Substitutions in a minibinder against a DUF2787 protein

The target is a DUF2787 domain-containing protein from Vibrionaceae, or possibly one domain of it: MNKTMPHPLLVDYLNTLIKKLDIPGYASRVALNFRISEYYRSRTGFPPVEVQLERGPSHSSHSTWRIVFVTSFSYPTENASEVDVELYFNFLRGWFYQPDAERCNLHQPKVTALYQSYEVAFLRQLALNSFDIIQATITAIDHAKAATELPYKKEKNNYGQTYH

The starting design is a helical minibinder of 76 residues: MTREEFLDKVIDLVLAREDLKSPNKLAFLSEFDQMADAFYGDEVDFTDEEVKELAEEYLKEFKKRVKEEEEREKNQ

Predicted structure:
């Protein structure tokens, strides 16, 4: 039973962060983007991270968010003008992906070791407050719950809104 | 085939595309996963060719949305 899973410390940290962002009760998925501005200029330091989280159908603003995937980005070549996916860990469907390779099972021992090493490094950067840009975007909503909320108070917190 | 087999085939088809950057491939697959959970049962009655055609249709609409969004951002 060697499953690759996010460490509880990361889950707890991200849940605390999301609670501070006042995400609408009808949001069912959120993408968190962590960036160090200097990385894009110098191409050194810790690369950008995206974490997508979801909460279940009975969710409220106090529901526990679960990690769907963690993505690391980097410049694929010295001459690239944009970052691209470097590592992709999908916990919902259990697969791992890198460009130029066939995707594989997330729970293979080599992928587990890679994720654990990556997660330790990411947690260290979070503890050091290294990310100067942290953005949240709503990527899915619970339509039943959205329909019951008063439009006056929630109209501007629709799908795709960015929270800082 | 099972829904899991269907999803696996779509994932592999999308990851093999050369006309999409990896972030857009993964964004599409995230949307597709949510759509498939909402609209398909545990079994689907598709041939491999039908899966390919369906994936192409969804990708075509996704790419159109991405292009429109990029044009709006350029014009702001």
């Amino acid at each position: 039973m060697n499953k690759t899973m996010p460490h509880p410390l990361l889950v707890d940290y991200l849940n605390t962060l999301i609670k501070k962002l006042d995400i609408p009760g009808y949001a069912s998925r959120v993408a968190l983007n962590f960036r160090i501005s200097e990385y894009y200029r110098s191409r050194t330091g810790f690369p950008p991270v995206e974490v997508q989280l979801e909460r279940g159908p009975s969710h409220s603003s106090h529901s526990t968010w679960r990690i769907v995937f963690v993505t690391s980005f980097s410049y694929p070549t010295e001459n690239a003008s944009e970052v691209d996916v470097e590592l992709y860990f999908n916990f919902l469907r259990g697969w791992f992906y890198q460009p130029d390779a066939e995707r594989c099972n997330l729970h293979q021992p080599k992928v587990t070791a890679l994720y654990q090493s990556y997660e330790v490094a990411f947690l260290r950067q979070l503890a050091l407050n290294s990310f100067d840009i942290i953005q949240a975007t709503i990527t899915a909503i619970d339509h039943a719950k959205a329909a019951t909320e008063l439009p006056y108070k929630k109209e501007k917190n629709n799908y795709g809104q960015t929270y800082h | 085939m099972t829904r899991e087999e269907f999803l696996d085939k779509v994932i592999d088809l999308v990851l093999a595309r050369e006309d999409l950057k990896s972030p857009n491939k993964l964004a599409f697959l995230s949307e597709f996963d949510q759509m498939a959970d909402a609209f398909y049962g545990d079994e689907v009655d598709f041939t491999d060719e039908e899966v390919k055609e369906l994936a192409e249709e969804y990708l075509k609409e996704f790419k159109k949305r991405v292009k429109e969004e990029e044009e709006r951002e350029k014009n702001q």

The site consists mostly of target strands, which carry the nonpolar and aromatic F73, V85, Y88, W95 and Y97, along with R29 and Q52. Loops add the charged E82, R93 and R103. The binder meets it mainly with its first two helices. All structures and effects on binding here are computational predictions, presumably sensible but not measured. Each mutant is compared with the reference, the best design so far, which is initially the starting design.

The first mutant changes D to E at position 12, in helix 1, and is expected to be a much weaker binder. D12 forms a salt bridge with the target's R103, but with glutamate the model cannot place the binder reliably. Since the charge is unchanged, the extra length may be the problem.

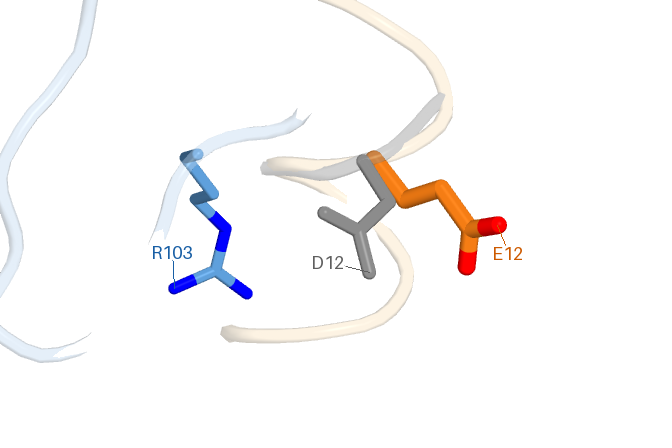
D to E at position 12 beside target R103, overlaid on the reference pose, with the old side chain gray, the new one orange and target residues blue. Dashes in these pictures mark polar contacts in a single prediction; the discussion ignores those that don't recur across predictions.

Changing D to T at position 37, in helix 2, gives a far better predicted binder. A salt bridge to the target's R93 becomes a hydrogen bond, while binder D33 loses its bridge to target R29 and keeps the one to R93. Perhaps R93 is better served by one acid and a neutral hydroxyl than by two neighboring acids. This mutant becomes the reference.

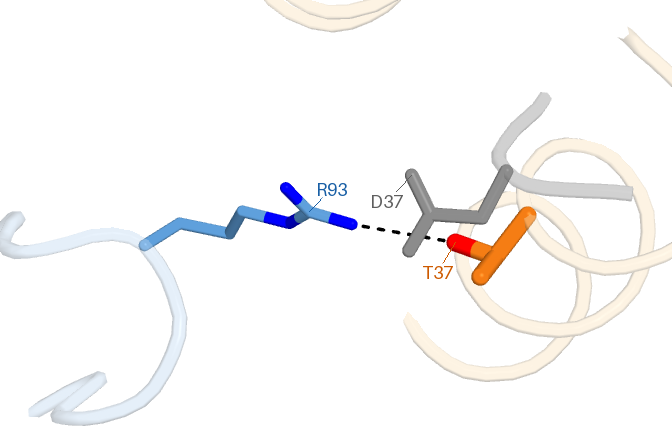
D to T at position 37, with target R93.

Combining F to M at position 6 with L to M at position 26 is expected to hurt. Position 6 has no consistent target contact either way. L26, in helix 2, nestles against the target's V85, Y88, W95 and Y97; methionine loses V85, and the hydrogen bond from binder S22 to target Y97 disappears. That points toward position 26, though this pair cannot separate the substitutions.

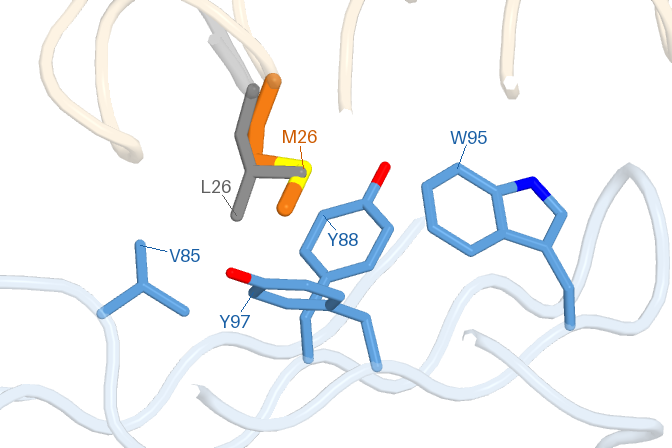
L to M at position 26, with target V85, Y88, W95 and Y97.

A mutant with D to E at position 33 and R to W at position 65 is a poorer predicted binder. The longer acid in helix 2 switches its salt bridge from target R93 to R29, and binder E4 picks up R93. In helix 3, tryptophan keeps the contact with target Y159 and adds N157. Either substitution could be responsible.

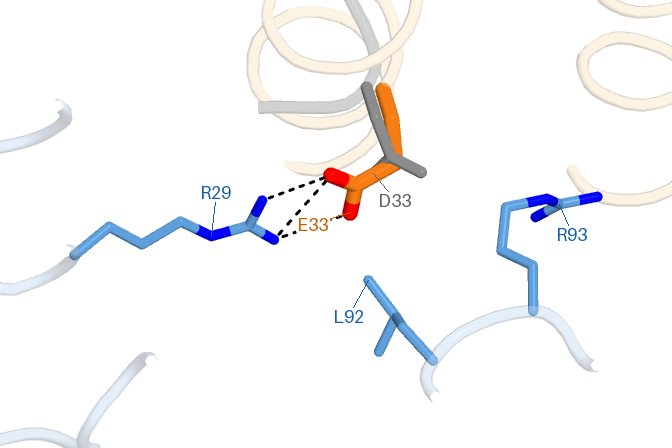
D to E at position 33, with target R29, L92 and R93.

With I to K at position 11 and E to Q at position 31, the design is expected to bind far more weakly. In the reference, I11 lies against the target's W95 and R103, and E31 against its Y159. The mutant has no dependable pose. A positive charge beside R103 is a plausible cause, but the glutamine may contribute.

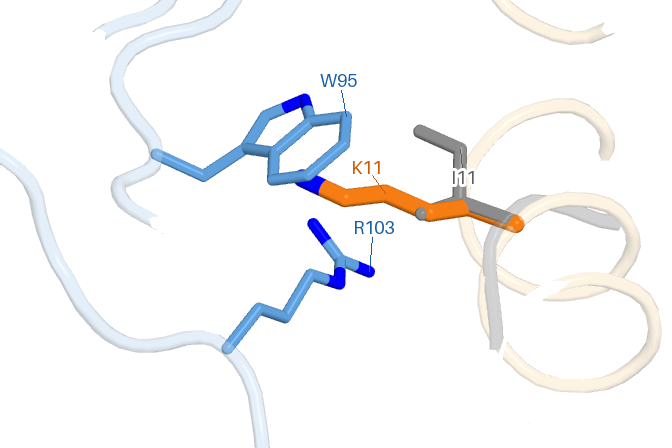
I to K at position 11, overlaid on the reference pose, with target W95 and R103.

Pairing L to Y at position 7 with Q to E at position 34 makes a much poorer predicted binder. L7 only grazes target R93, whereas tyrosine rests on it and forms a hydrogen bond, and binder E4 gains a salt bridge there. E34 keeps the contact with target R29 and adds A140. However, binder L26 comes away from target W95, a loss that may outweigh these additions.

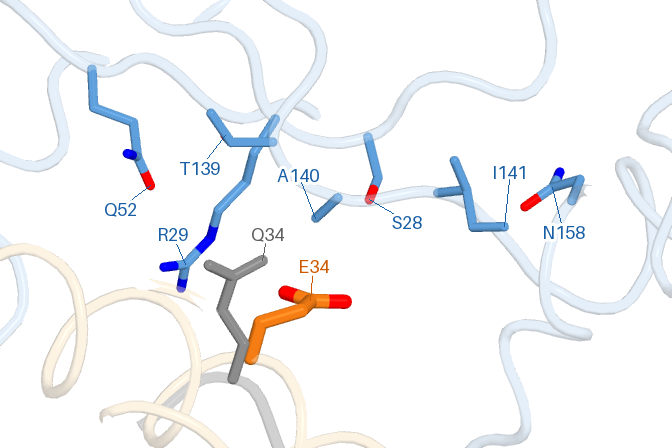
Q to E at position 34, with target residues including R29, Q52 and A140.

Substituting S to P at position 22, at the start of helix 2, is expected to weaken binding. Serine touches the target's V85 and hydrogen-bonds to its Y97. Proline keeps V85 and adds D84 and P99, but has no hydroxyl for Y97. In this setting, the added packing apparently does not repay the lost bond.

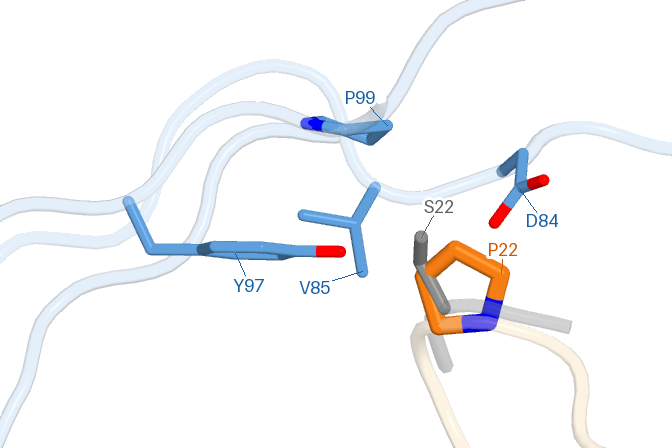
S to P at position 22, with target D84, V85, Y97 and P99.

The mutant with Q to G at position 34 is expected to be a weaker binder. Glutamine lies along target R29, which glycine hardly reaches, although binder S30 gains a backbone hydrogen bond to that arginine. Lost packing and glycine's poor helix propensity are both reasonable explanations.

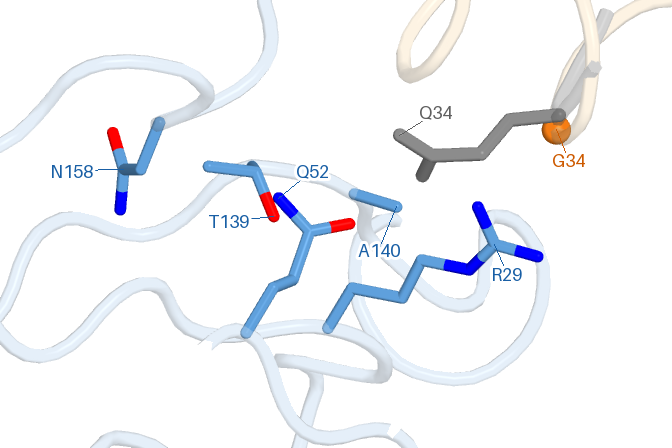
Q to G at position 34, with target residues including R29, T139 and A140.

On its own, L to M at position 26 is expected to hurt greatly. Methionine retains the target's Y88 and Y97 but loses V85 and W95, and binder S22 again loses its hydrogen bond. Branched leucine seems to fill this patch better than a flexible, unbranched chain. The earlier pair may suffer less because it keeps W95, though the contacts do not show how position 6 would bring that about.

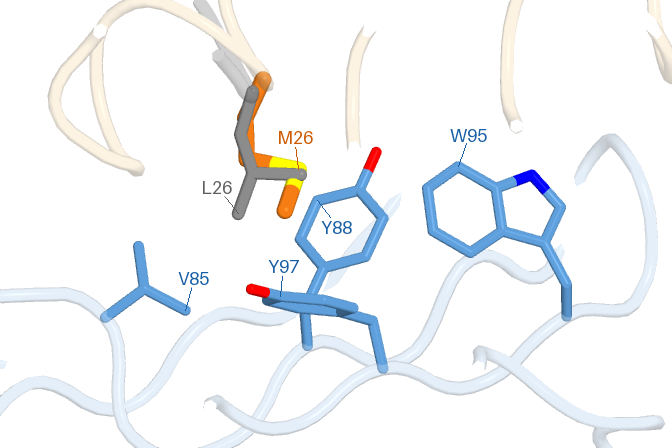
L to M at position 26 alone, with target V85, Y88, W95 and Y97.

Changing Q to M at position 34 leaves predicted binding about the same, and the reference is kept. Methionine lies against target R29 as glutamine does. Taken with the glycine result, this suggests that the position benefits from a side chain long enough to reach the arginine, with no need for an amide.

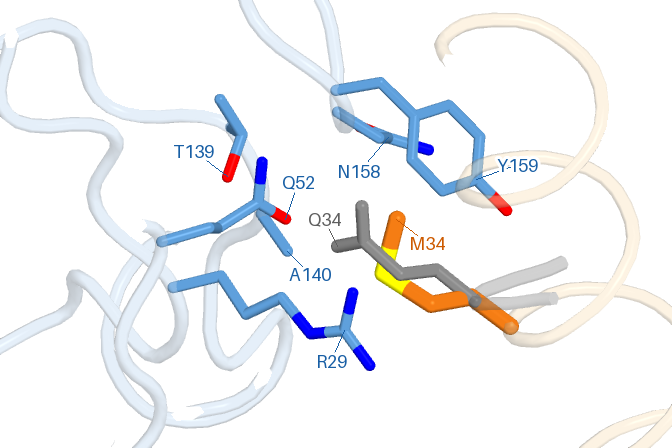
Q to M at position 34, with target residues including R29, Q52 and A140.

The substitution P to M at position 23, early in helix 2, yields a much poorer predicted binder. Proline sits against the target's F73 and V85; methionine instead touches D84 and makes a backbone hydrogen bond to it. The binder shifts, and its L15 and L26 both leave target W95, which probably costs more than the new bond returns.

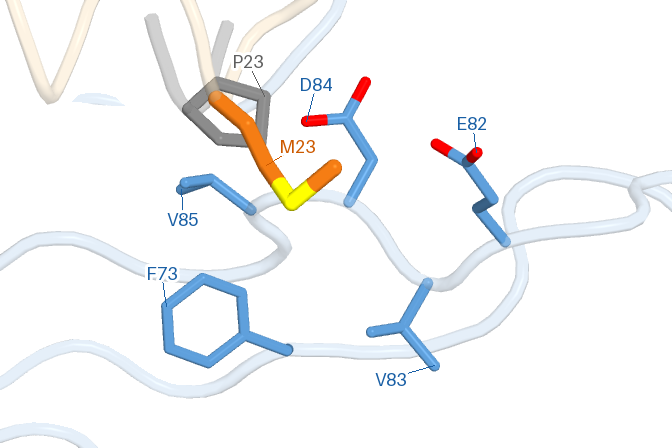
P to M at position 23, with target residues including F73, D84 and V85.

Together, F to L at position 32 and R to E at position 65 are expected to hurt severely. Neither residue at position 32 contacts the target consistently. R65 rests on target Y159, which glutamate scarcely reaches, while binder D33 gains packing against target R93. The cause could be the diminished contact or a disturbance of the binder's own fold.

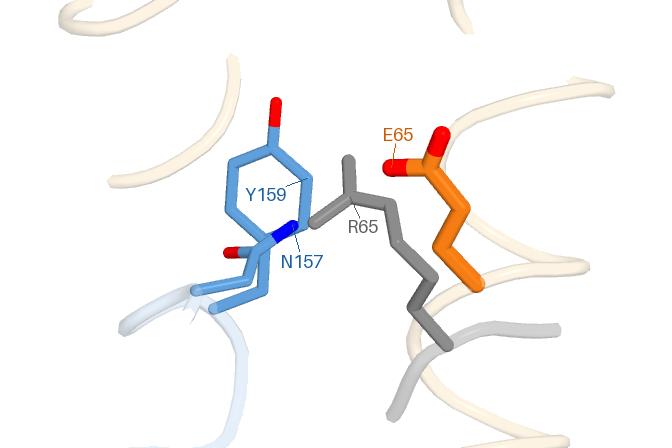
R to E at position 65, with target N157 and Y159.

With S to N at position 30, in helix 2, predicted binding is essentially unchanged. Serine hydrogen-bonds to the target's Q52, and asparagine bonds to both Q52 and R29. An added bond need not help, perhaps because it only replaces one with water. The substitution is not carried forward.

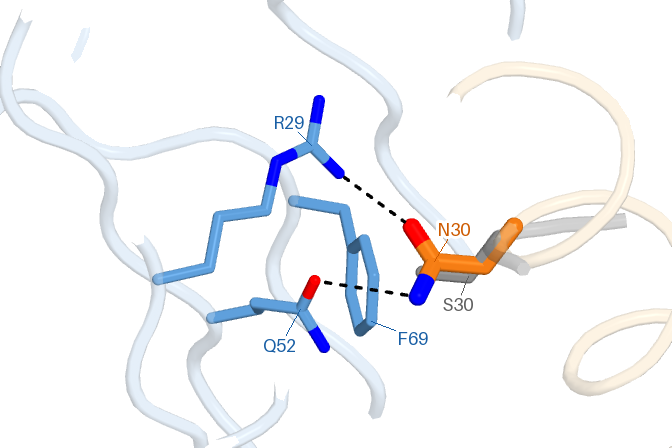
S to N at position 30, with target R29, Q52 and F69.

A mutant with S to L at position 22 is expected to be a far weaker binder. Leucine touches the target's V85, Y97 and P99 but gives up the hydrogen bond to Y97. Binder L26 also loses target W95 and Y97, so the bulkier residue may be prying its neighbor off the aromatic patch.

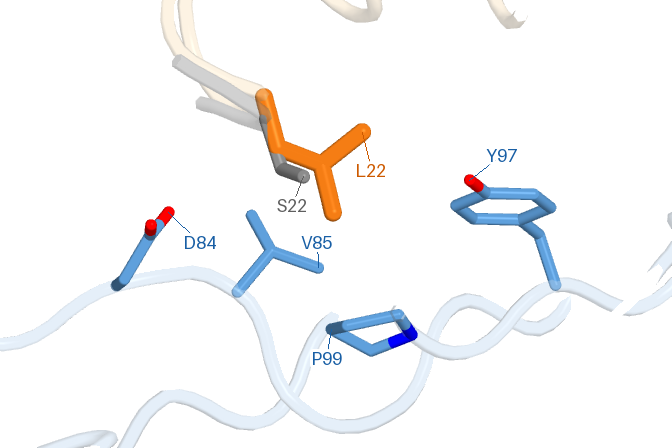
S to L at position 22, with target D84, V85, Y97 and P99.

Changing L to K at position 29 of helix 2 is expected to hurt badly. The leucine leans on target W95, and with lysine no convincing complex emerges. A charged group is probably hard to accommodate beside this aromatic surface.

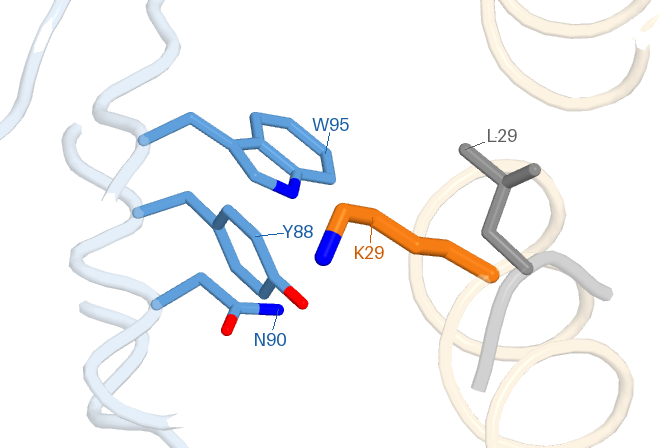
L to K at position 29, overlaid on the reference pose, with target Y88, N90 and W95.

The combination of L to F at position 7 and F to R at position 32 is a far poorer predicted binder. The mutant's placement is uncertain, and the old contacts explain little: L7 only brushes target R93, and F32 has no stable partner on the target. One or both may matter for the binder's own packing.

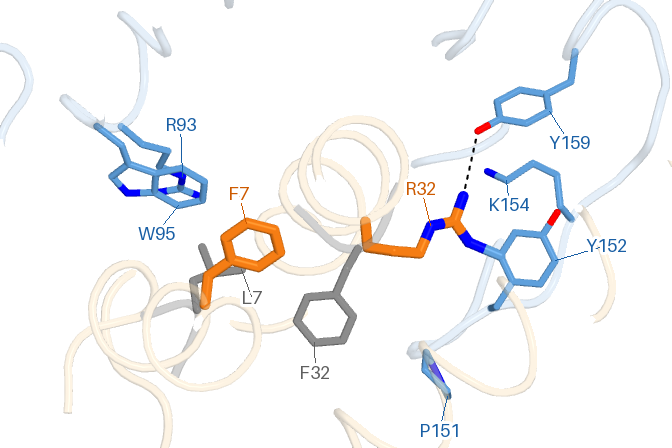
L to F at position 7 and F to R at position 32, with target residues including R93, W95 and Y159.

With I to R at position 11, in helix 1, the design is expected to be a much weaker binder. Isoleucine's fit against the target's W95 and R103 gives way to an unreliable pose. This echoes the earlier lysine at this position, now without a second substitution, and suggests that positive charge is unwelcome next to R103.

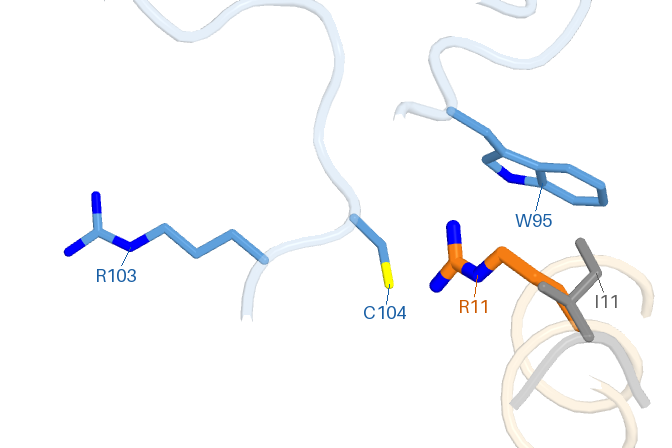
I to R at position 11, with target W95, R103 and C104.

The mutant carrying D to V at position 33 is a much poorer predicted binder. Valine cannot replace aspartate's salt bridge to target R93, and the model settles on no trustworthy arrangement. The earlier glutamate at this position also lacks that bridge, which suggests it matters.

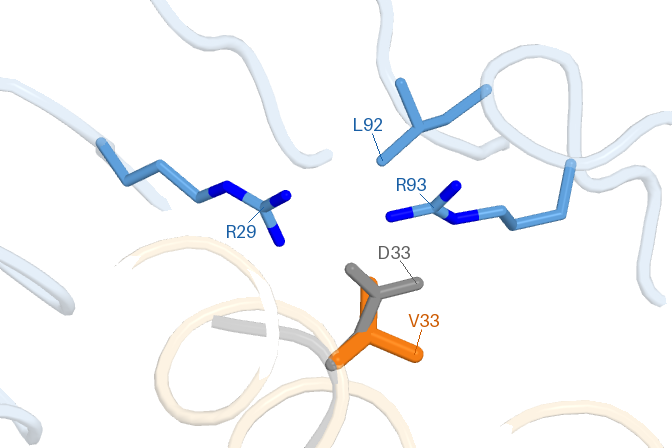
D to V at position 33, overlaid on the reference pose, with target R29, L92 and R93.

Combining S to P at position 22 with P to M at position 23 is expected to give a stronger binder. P22 trades the target's V85 and Y97 for D84 and P99. M23 gives up V85, keeps F73 and forms a backbone hydrogen bond to D84. The binder shifts and its L29 leaves target W95, but L15 and L26 stay on that ring, unlike with M23 alone. Each substitution is predicted to hurt singly, so they appear to cooperate, perhaps because moving the proline back one place reshapes the start of the helix. This mutant becomes the reference.

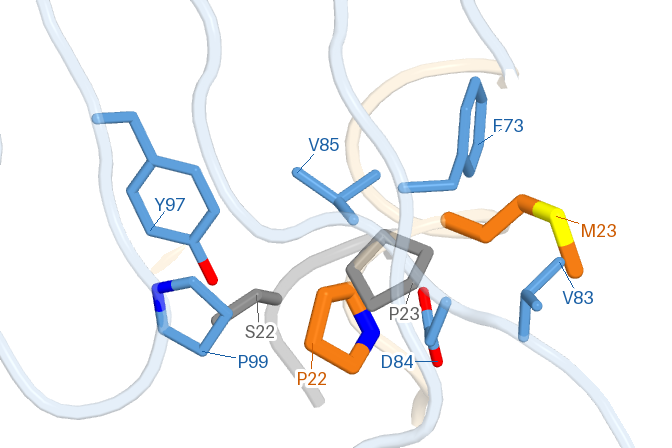
S to P at position 22 and P to M at position 23, with target residues including F73, D84 and P99.

The best design overall therefore carries P22, M23 and T37. It has a confidently modelled interface and is a far better predicted binder than the starting design: MTREEFLDKVIDLVLAREDLKPMNKLAFLSEFDQMATAFYGDEVDFTDEEVKELAEEYLKEFKKRVKEEEEREKNQ

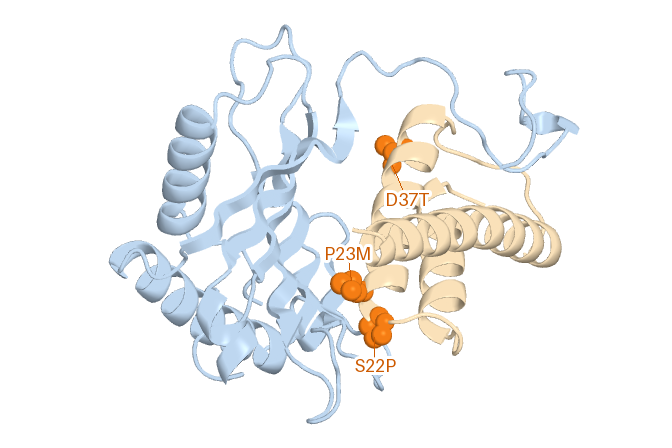
The final complex, with the target pale blue, the binder pale orange and side chains that differ from the start as orange spheres.

For this target, the predictions favor nonpolar binder residues I11, L15 and L26 gathered around the target's W95, with leucine preferred to methionine at position 26. Around them, binder D8 and D12 pair with target R103, and binder K21 with target E82, although positions 8, 15 and 21 are untested. Target R93 is best met by aspartate at binder position 33 and neutral threonine at 37. Helix 2 does best starting with P22 and M23 together, against the target's P99, D84 and F73. Position 30 accepts serine or asparagine, and position 34 glutamine or methionine.

The predictions argue against positive charge at binder positions 11 and 29, a longer acid at 12, valine at 33, leucine at 22 and glycine at 34. They also warn against new peripheral contacts that come at the price of pulling the binder's L26 off the target's W95.